The starting design was a 124-residue nanobody (VHH) modelled against a largely helical face of its target, a hybrid cluster protein-associated redox disulfide domain-containing protein from Eubacteriales. All structures and effects on binding described here came from prediction, not from laboratory measurement.

Target sequence: MENTTMNKEPVTGDMLIANIIKKYPDATFLLMNCGMGCVSCPASQMESLAEACAVHGLDAEEVARYLNVELGLIEI

Starting nanobody: EVQLLESGGGEVQPGGSLRLSCAASGFIFRLYLMSWYRQAPGKQREWVSYIQTDGGTNYAESVKGRFTISRDNAKNTLYLQMSSLRAEDTAVYYCAKHRVIRYGSYSEENVDVWGQGTLVTVKP

Predicted starting complex, target first:
Amino acid sequence: MENTTMNKEPVTGDMLIANIIKKYPDATFLLMNCGMGCVSCPASQMESLAEACAVHGLDAEEVARYLNVELGLIEI
Amino acid sequence: EVQLLESGGGEVQPGGSLRLSCAASGFIFRLYLMSWYRQAPGKQREWVSYIQTDGGTNYAESVKGRFTISRDNAKNTLYLQMSSLRAEDTAVYYCAKHRVIRYGSYSEENVDVWGQGTLVTVKP
């Protein structure tokens, strides 16, 4: 299937978890892998990535980079 | 920059021991499966061992019981303790970082960063 969206936007800390997961379905697995086991919870999905990272004691810039590399949105 | 830097190689007598280190930088070390590979002269590179993010380990049959892989997530360092070394262990040893995979088994296909290697020579 050809992707009709021209811009694949890298994940940033100010994006809502729900929007990240909607745009990049594999992000659910990656977020759980880094310790965010509750990303499927409705309350967690209304947080930004940065807010969720703060709750879990994670550095939002590091997590955003991790997601972007593993989703193929930036080069390693 | 993502980097893996091996050290600790050298010459050793048969039956001897060496400890290899791999200093990692530029990524969240604790989130990745890490492995050691080796390549003897004229041979294909072969898998030696891996360590999972939770500390679970696995070894190639040829090294099981003699080599121990470990990691120190606080120091971003991967280790390979080698003991009872044999001539067939002579090789360049490489530290490898794997991409996160959701399905299937980890293999050389999902290595995304290699170190430069450190030479281990077991004297005849």
């Amino acid at each position: 299937m050809e992707n009709t969206t021209m811009n694949k936007e890298p994940v940033t800390g100010d994006m809502l978890i729900a929007n990240i997961i909607k745009k990049y379905p594999d992000a659910t697995f990656l977020l759980m892998n880094c310790g965010m086991g509750c990303v499927s919870c409705p309350a967690s999905q209304m947080e930004s990535l940065a807010e969720a990272c703060a709750v879990h004691g994670l550095d939002a810039e590091e997590v955003a980079r991790y997601l972007n590399v593993e989703l193929g949105l930036i080069e390693i | 920059e993502v980097q893996l830097l091996e050290s600790g190689g050298g010459e050793v007598q048969p039956g001897g021991s060496l400890r290899l280190s791999c200093a990692a930088s530029g990524f969240i070390f604790r989130l990745y499966l890490m492995s050691w590979y080796r390549q003897a002269p004229g041979k294909q590179r072969e898998w030696v061992s891996y360590i999972q993010t939770d500390g679970g380990t696995n070894y190639a049959e040829s090294v099981k019981g003699r080599f121990t892989i470990s990691r120190d997530n606080a120091k971003n360092t991967l280790y390979l303790q080698m003991s009872s070394l044999r001539a067939e262990d002579t090789a360049v040893y490489y530290c490898a970082k794997h991409r996160v995979i959701r399905y299937g088994s980890y293999s050389e296909e999902n290595v995304d960063v290699w170190g430069q290697g450190t030479l281990v020579t077991v004297k005849p």

Residues are numbered sequentially along each chain, not by an antibody scheme, and all mutations were in the binder. In CDR1, I28 lay against target E62, L31 against target C34 and Y66, and Y32 against target Y66 and E70, with a hydrogen bond to the latter. In CDR3, V100 touched target F29, L30 and E70 and made a backbone hydrogen bond to that glutamate, while R102 formed a salt bridge with target D26 and rested on target F29. Binder V2, D112 and V113 met target I76, with D112 also close to the like charge of target E70. This design was the first baseline, the best design so far, from which each candidate was made and against which it was judged.

## Candidate 1: R30->H

The predicted change in binding for R30->H in CDR1 was negligible. The arginine had only grazed target C34 and L58, and the histidine made no persistent contact, so there was probably little to lose. The baseline kept R30.

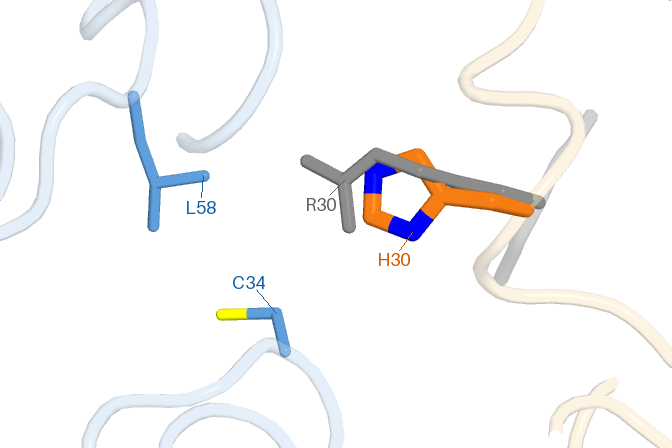
R30->H near target C34 and L58, with the old side chain in gray, the new one in orange and target residues in blue. Dashes in these pictures mark polar contacts in a single prediction; some don't hold up in repeat predictions, and the text doesn't count them.

## Candidate 2: L33->G and V100->L

L33->G in CDR1 and V100->L in CDR3 were together predicted to enhance affinity, and both entered the baseline. Position 33 had no stable contact before or after. L100 still touched target E70, but lacked the valine's backbone hydrogen bond and its contacts with target F29 and L30. The gain may have arisen elsewhere, since binder I28 reached target Y66 and binder R30 hydrogen-bonded to the backbone of target C34. Neither mutation could be credited alone.

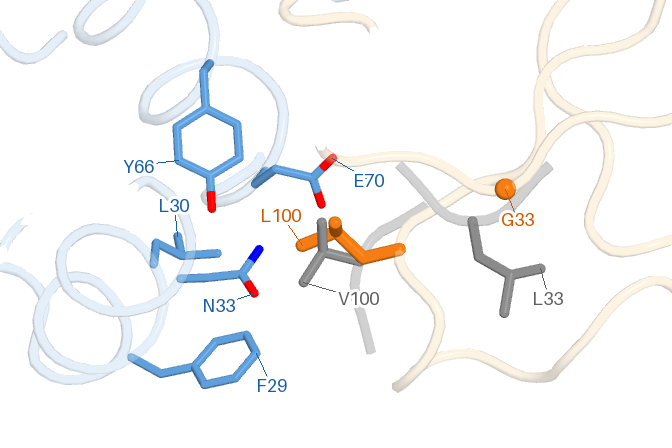
V100->L and L33->G with target F29, L30, N33, Y66 and E70.

## Candidate 3: R30->H and G33->L

Against the baseline, R30->H with G33->L was computed to be far worse and was discarded. The pair removed the arginine bonded to target C34 and restored bulk at a position without steady contact. No reliable complex emerged, so the new contacts could not be described.

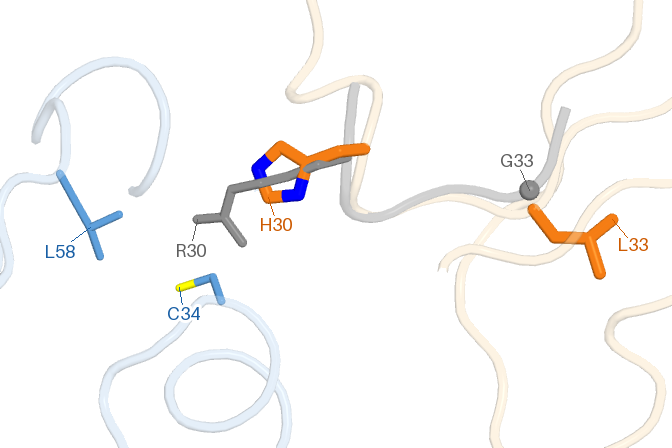
R30->H and G33->L with target C34 and L58.

## Candidate 4: R30->H and L100->V

Versus the baseline, R30->H with L100->V was predicted to bind worse. The arginine's bond to target C34 was again given up, and the side chain against target E70 was shortened. The binder's placement was uncertain, and neither mutation was kept.

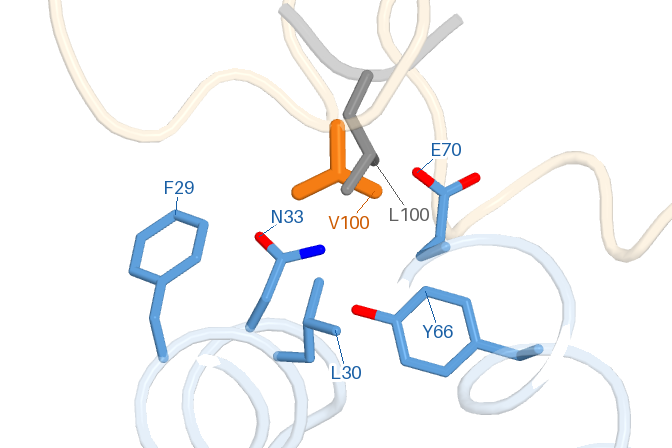
L100->V among target F29, L30, N33, Y66 and E70.

## Candidate 5: R30->H

With R30->H alone, the binder was expected to bind much less strongly, and the baseline stood. No dependable binding mode was found. The same mutation had been neutral in candidate 1, suggesting that the arginine mattered once it bonded to target C34, a backbone site the shorter histidine might not reach.

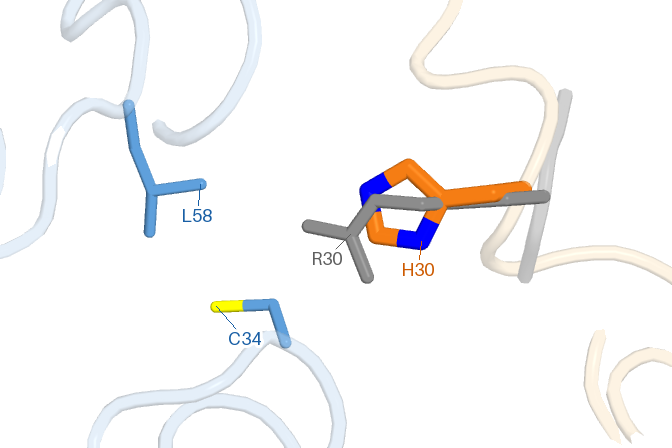
R30->H beside target C34 and L58.

## Candidate 6: I28->Y and L100->T

The modelled change for I28->Y with L100->T was a large decrease in binding, and both were dropped. Binder I28 had fitted against target E62, V63 and Y66, and L100 against target E70. Tyrosine may have crowded the first site, or the small, polar threonine underfilled the second, but the structure was too uncertain to tell.

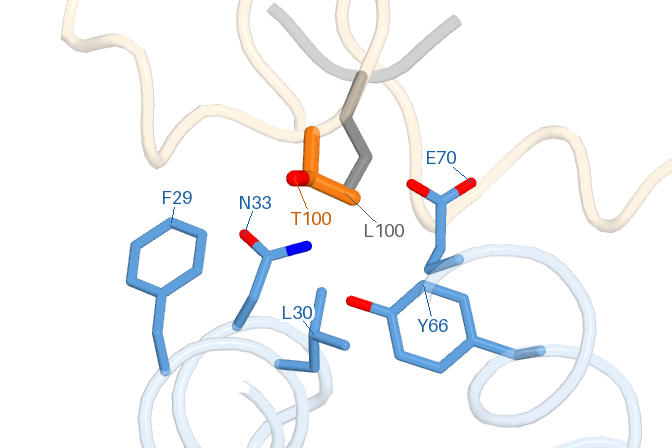
L100->T among target F29, L30, N33, Y66 and E70.

## Candidate 7: L100->A and R102->K

The CDR3 pair L100->A and R102->K was predicted to reduce affinity sharply and was rejected. Alanine removed most of the side chain that had met target E70. Lysine preserved the charge beside target F29 but lacked arginine's flat guanidinium group, which suits aromatic rings. Without a credible complex, either explanation remained conjecture.

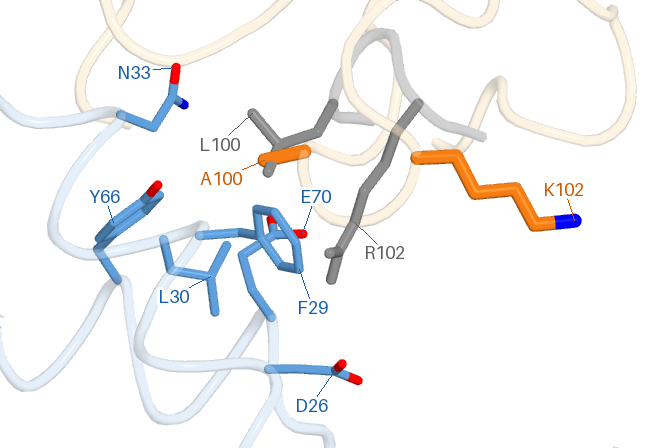
L100->A and R102->K with target D26, F29, L30 and E70.

## Candidate 8: R30->M and R102->S

Compared with the baseline, R30->M with R102->S came out far worse in prediction and was set aside. Methionine's side chain could not donate a hydrogen bond to target C34, and serine offered little surface to target F29. Losing two positive charges near an acidic target may also have hurt, although the binder could not be placed reliably.

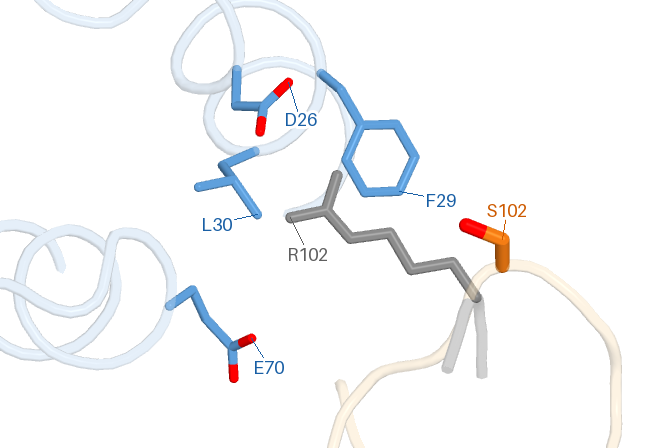
R102->S laid onto the earlier design's pose, with target D26, F29, L30 and E70.

## Candidate 9: G26->E and R30->Y

Relative to the baseline, G26->E with R30->Y was modelled as binding worse and was not retained. Binder G26 had brushed target R65, but a possible charge pair there brought no net benefit. Losing glycine's flexibility in CDR1, or the arginine's bond to target C34, could have been responsible; the new arrangement was unresolved.

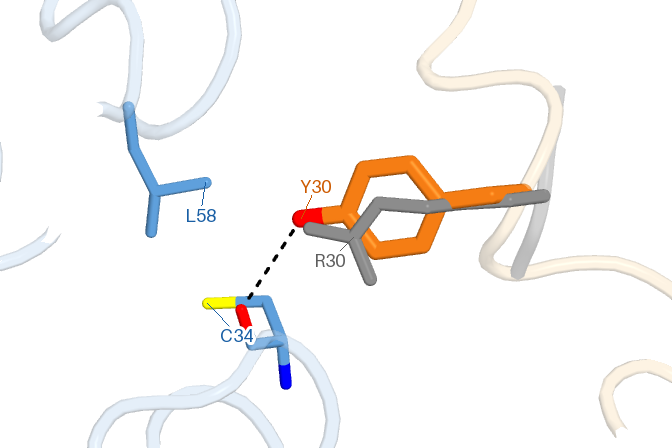
R30->Y beside target C34 and L58.

## Candidate 10: L31->H and Y32->N

Carrying L31->H and Y32->N, the nanobody was expected to bind far less strongly, leaving the baseline unchanged. These CDR1 positions had together covered target C34, Y66 and E70. More polar replacements probably suited the ring of target Y66 poorly, though no trustworthy structure confirmed this.

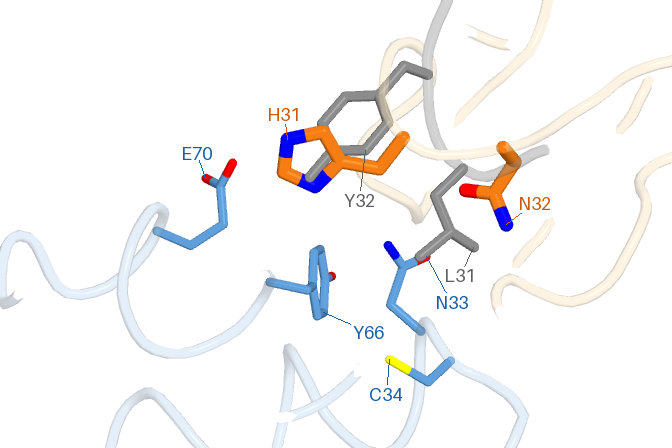
L31->H and Y32->N with target N33, C34, Y66 and E70.

## Candidate 11: R30->H and H98->I

The computed change for R30->H with H98->I was an increase in binding, and this candidate became the baseline. The binder shifted, and H30 hydrogen-bonded to target E62 in place of the arginine's bond to target C34. Binder L31 gained target E62 and V63, and T53 in CDR2 reached target C34. Binder V2, I28 and L100 lost contact with target I76, Y66 and E70, respectively.

Only H98->I separated this design from candidate 5, so it accounted for the reversal. Neither residue at this CDR3 position held a stable contact with the target, which suggested an indirect effect, perhaps on loop shape.

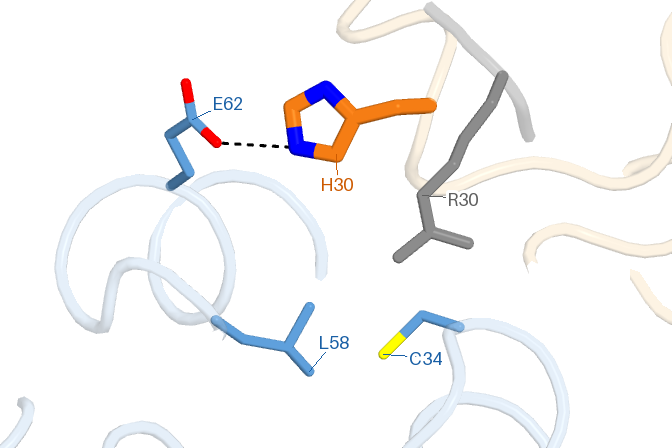
R30->H with target C34, L58 and E62.

## Candidate 12: Y32->H

Y32->H was predicted to lower affinity greatly and was discarded. The tyrosine had lain against target Y66 and E70 while hydrogen-bonding to the glutamate. Histidine's smaller ring probably lacked the reach to do both, although its contacts could not be established.

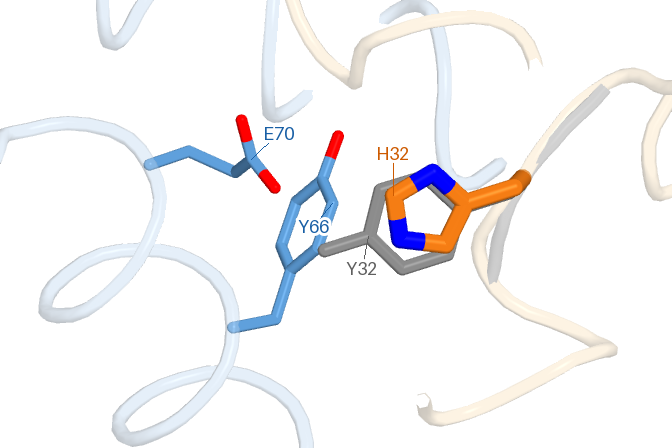
Y32->H laid onto the earlier design's pose, with target Y66 and E70.

## Candidate 13: Y32->V

Set against the baseline, Y32->V was computed to be far worse, so the tyrosine stayed. Valine still touched target Y66 but lost target E70, as did the salt bridge from binder R99. Binder L31 and T53 also let go of target E62 and C34, respectively, and new packing by binder I28 and H30 did not compensate. Nonpolar contact with target Y66 was apparently not enough at this position.

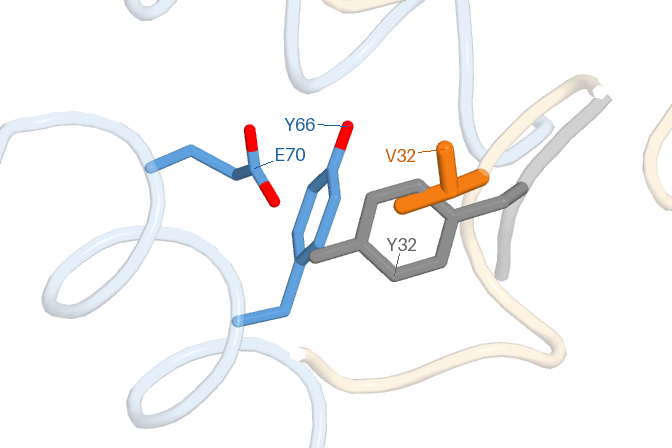
Y32->V beside target Y66 and E70.

## Candidate 14: I101->S and S105->A

Versus the baseline, I101->S with S105->A in CDR3 was predicted to bind much worse, and neither was kept. Binder I101 had made a backbone hydrogen bond to target N33, while S105 had no lasting contact. Serine could in principle make the same backbone bond, and the new complex was poorly defined, so the contacts did not explain the loss.

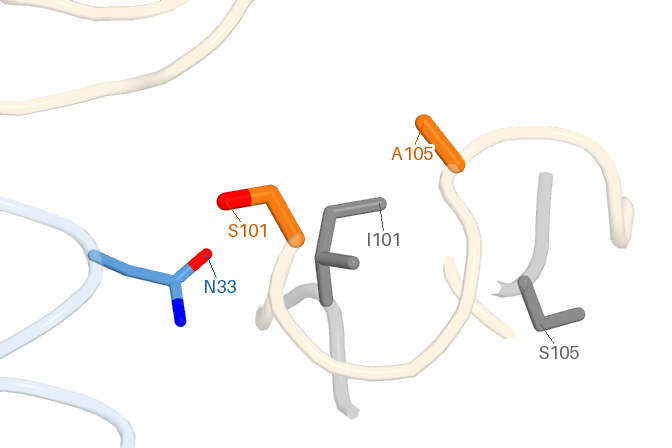
I101->S and S105->A laid onto the earlier design's pose, with target N33.

## Candidate 15: G33->L

With G33->L, the binder was expected to bind more strongly, and the mutation was carried forward. The restored CDR1 leucine rested against target N33, where glycine had offered no side chain. Binder L100 meanwhile exchanged its contact with target N33 for one with target D26. Leucine 33 had made no steady contact in the starting design, so its value probably depended on the shifted binding mode.

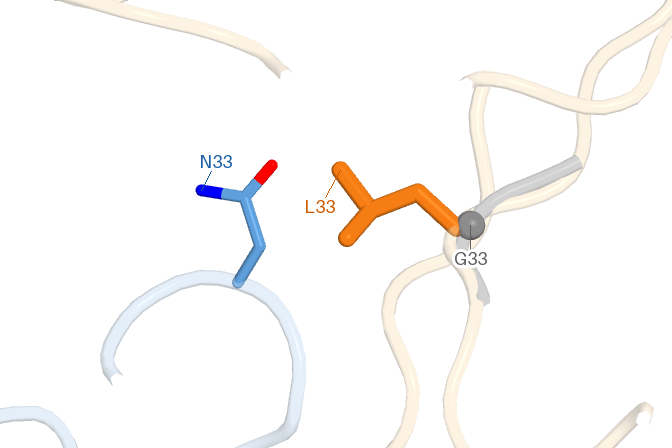
G33->L beside target N33.

## Candidate 16: I101->Y

The predicted change for I101->Y was a decrease in binding, and isoleucine was retained. Both residues made the backbone hydrogen bond to target N33, leaving the difference unexplained by contacts. A branched aliphatic side chain may have supported the loop better.

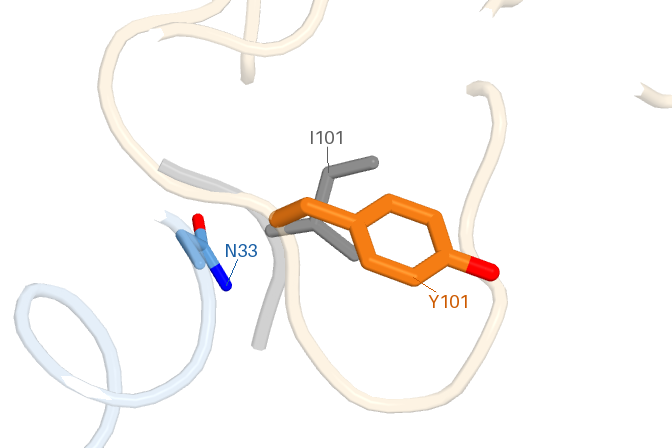
I101->Y beside target N33.

## Candidate 17: L31->F

L31->F was modelled as strongly affinity-reducing and was rejected. The leucine had nestled among target C34, E62, V63 and Y66. Phenylalanine yielded no convincing complex, plausibly because its larger, rigid ring did not fit that space despite being hydrophobic.

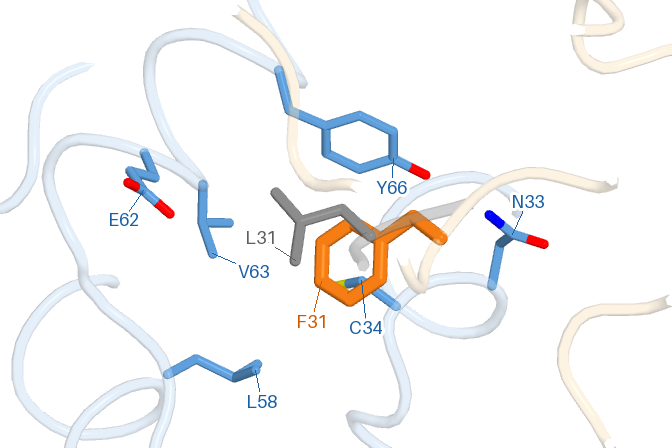
L31->F among target C34, E62, V63 and Y66.

## Candidate 18: Y32->G and K97->S

Against the baseline, Y32->G with K97->S was computed to be far worse and was not adopted. Both original residues had engaged target E70, Y32 by a hydrogen bond and K97 in CDR3 by a salt bridge, and Y32 had also covered target Y66. Removing these interactions probably undermined the interface, but the structure was uncertain and the two effects were inseparable.

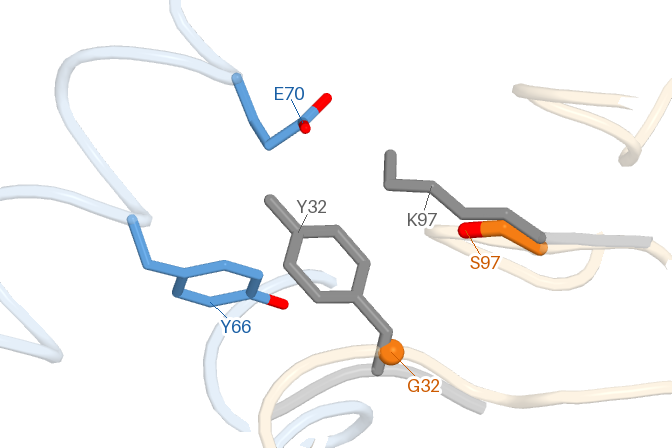
Y32->G and K97->S laid onto the earlier design's pose, with target Y66 and E70.

## The resulting design and the target's preferences

The best design was candidate 15, which differed from the start by R30->H, H98->I and V100->L. It was predicted to bind far better than the starting nanobody, with moderate confidence in the modelled interface.

Final nanobody: EVQLLESGGGEVQPGGSLRLSCAASGFIFHLYLMSWYRQAPGKQREWVSYIQTDGGTNYAESVKGRFTISRDNAKNTLYLQMSSLRAEDTAVYYCAKIRLIRYGSYSEENVDVWGQGTLVTVKP

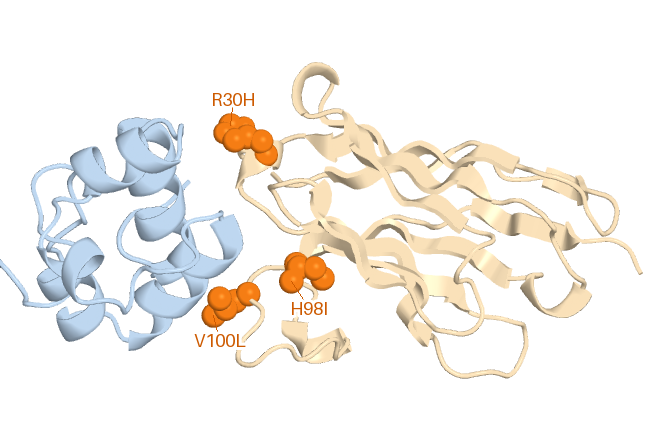
The final complex, with the target in pale blue, the binder in pale orange and side chains that differ from the start as orange spheres.

The predictions favored a CDR1 fitted closely to the target helix bearing E62, V63, Y66 and E70. The clearest preferences were for leucine at binder position 31 and for tyrosine, which both packed and hydrogen-bonded, at 32. Leucine at 33 added contact with target N33, while binder I28 and H30 met target E62. Histidine at 30 appeared in improved designs only alongside isoleucine at 98.

In CDR3, the favored design answered the target's acidic residues with positive charge: K97 and R99 paired with target E70, and R99 and R102 with target D26. Binder L100 covered target D26, F29 and L30, and Y103 added to the packing on target F29. Hydrogen bonds involving backbone atoms joined binder I101 to target N33 and, from CDR2, T53 to target C34. Of these residues, only I101 was varied alone.

The predictions disfavored a bulky ring at binder position 31 or 101, smaller replacements for Y32, and combinations that shortened L100 or replaced K97 or R102. Preferences at positions 30 and 33 appeared to depend on the rest of the binder, so they would need reassessing whenever the binding mode shifted.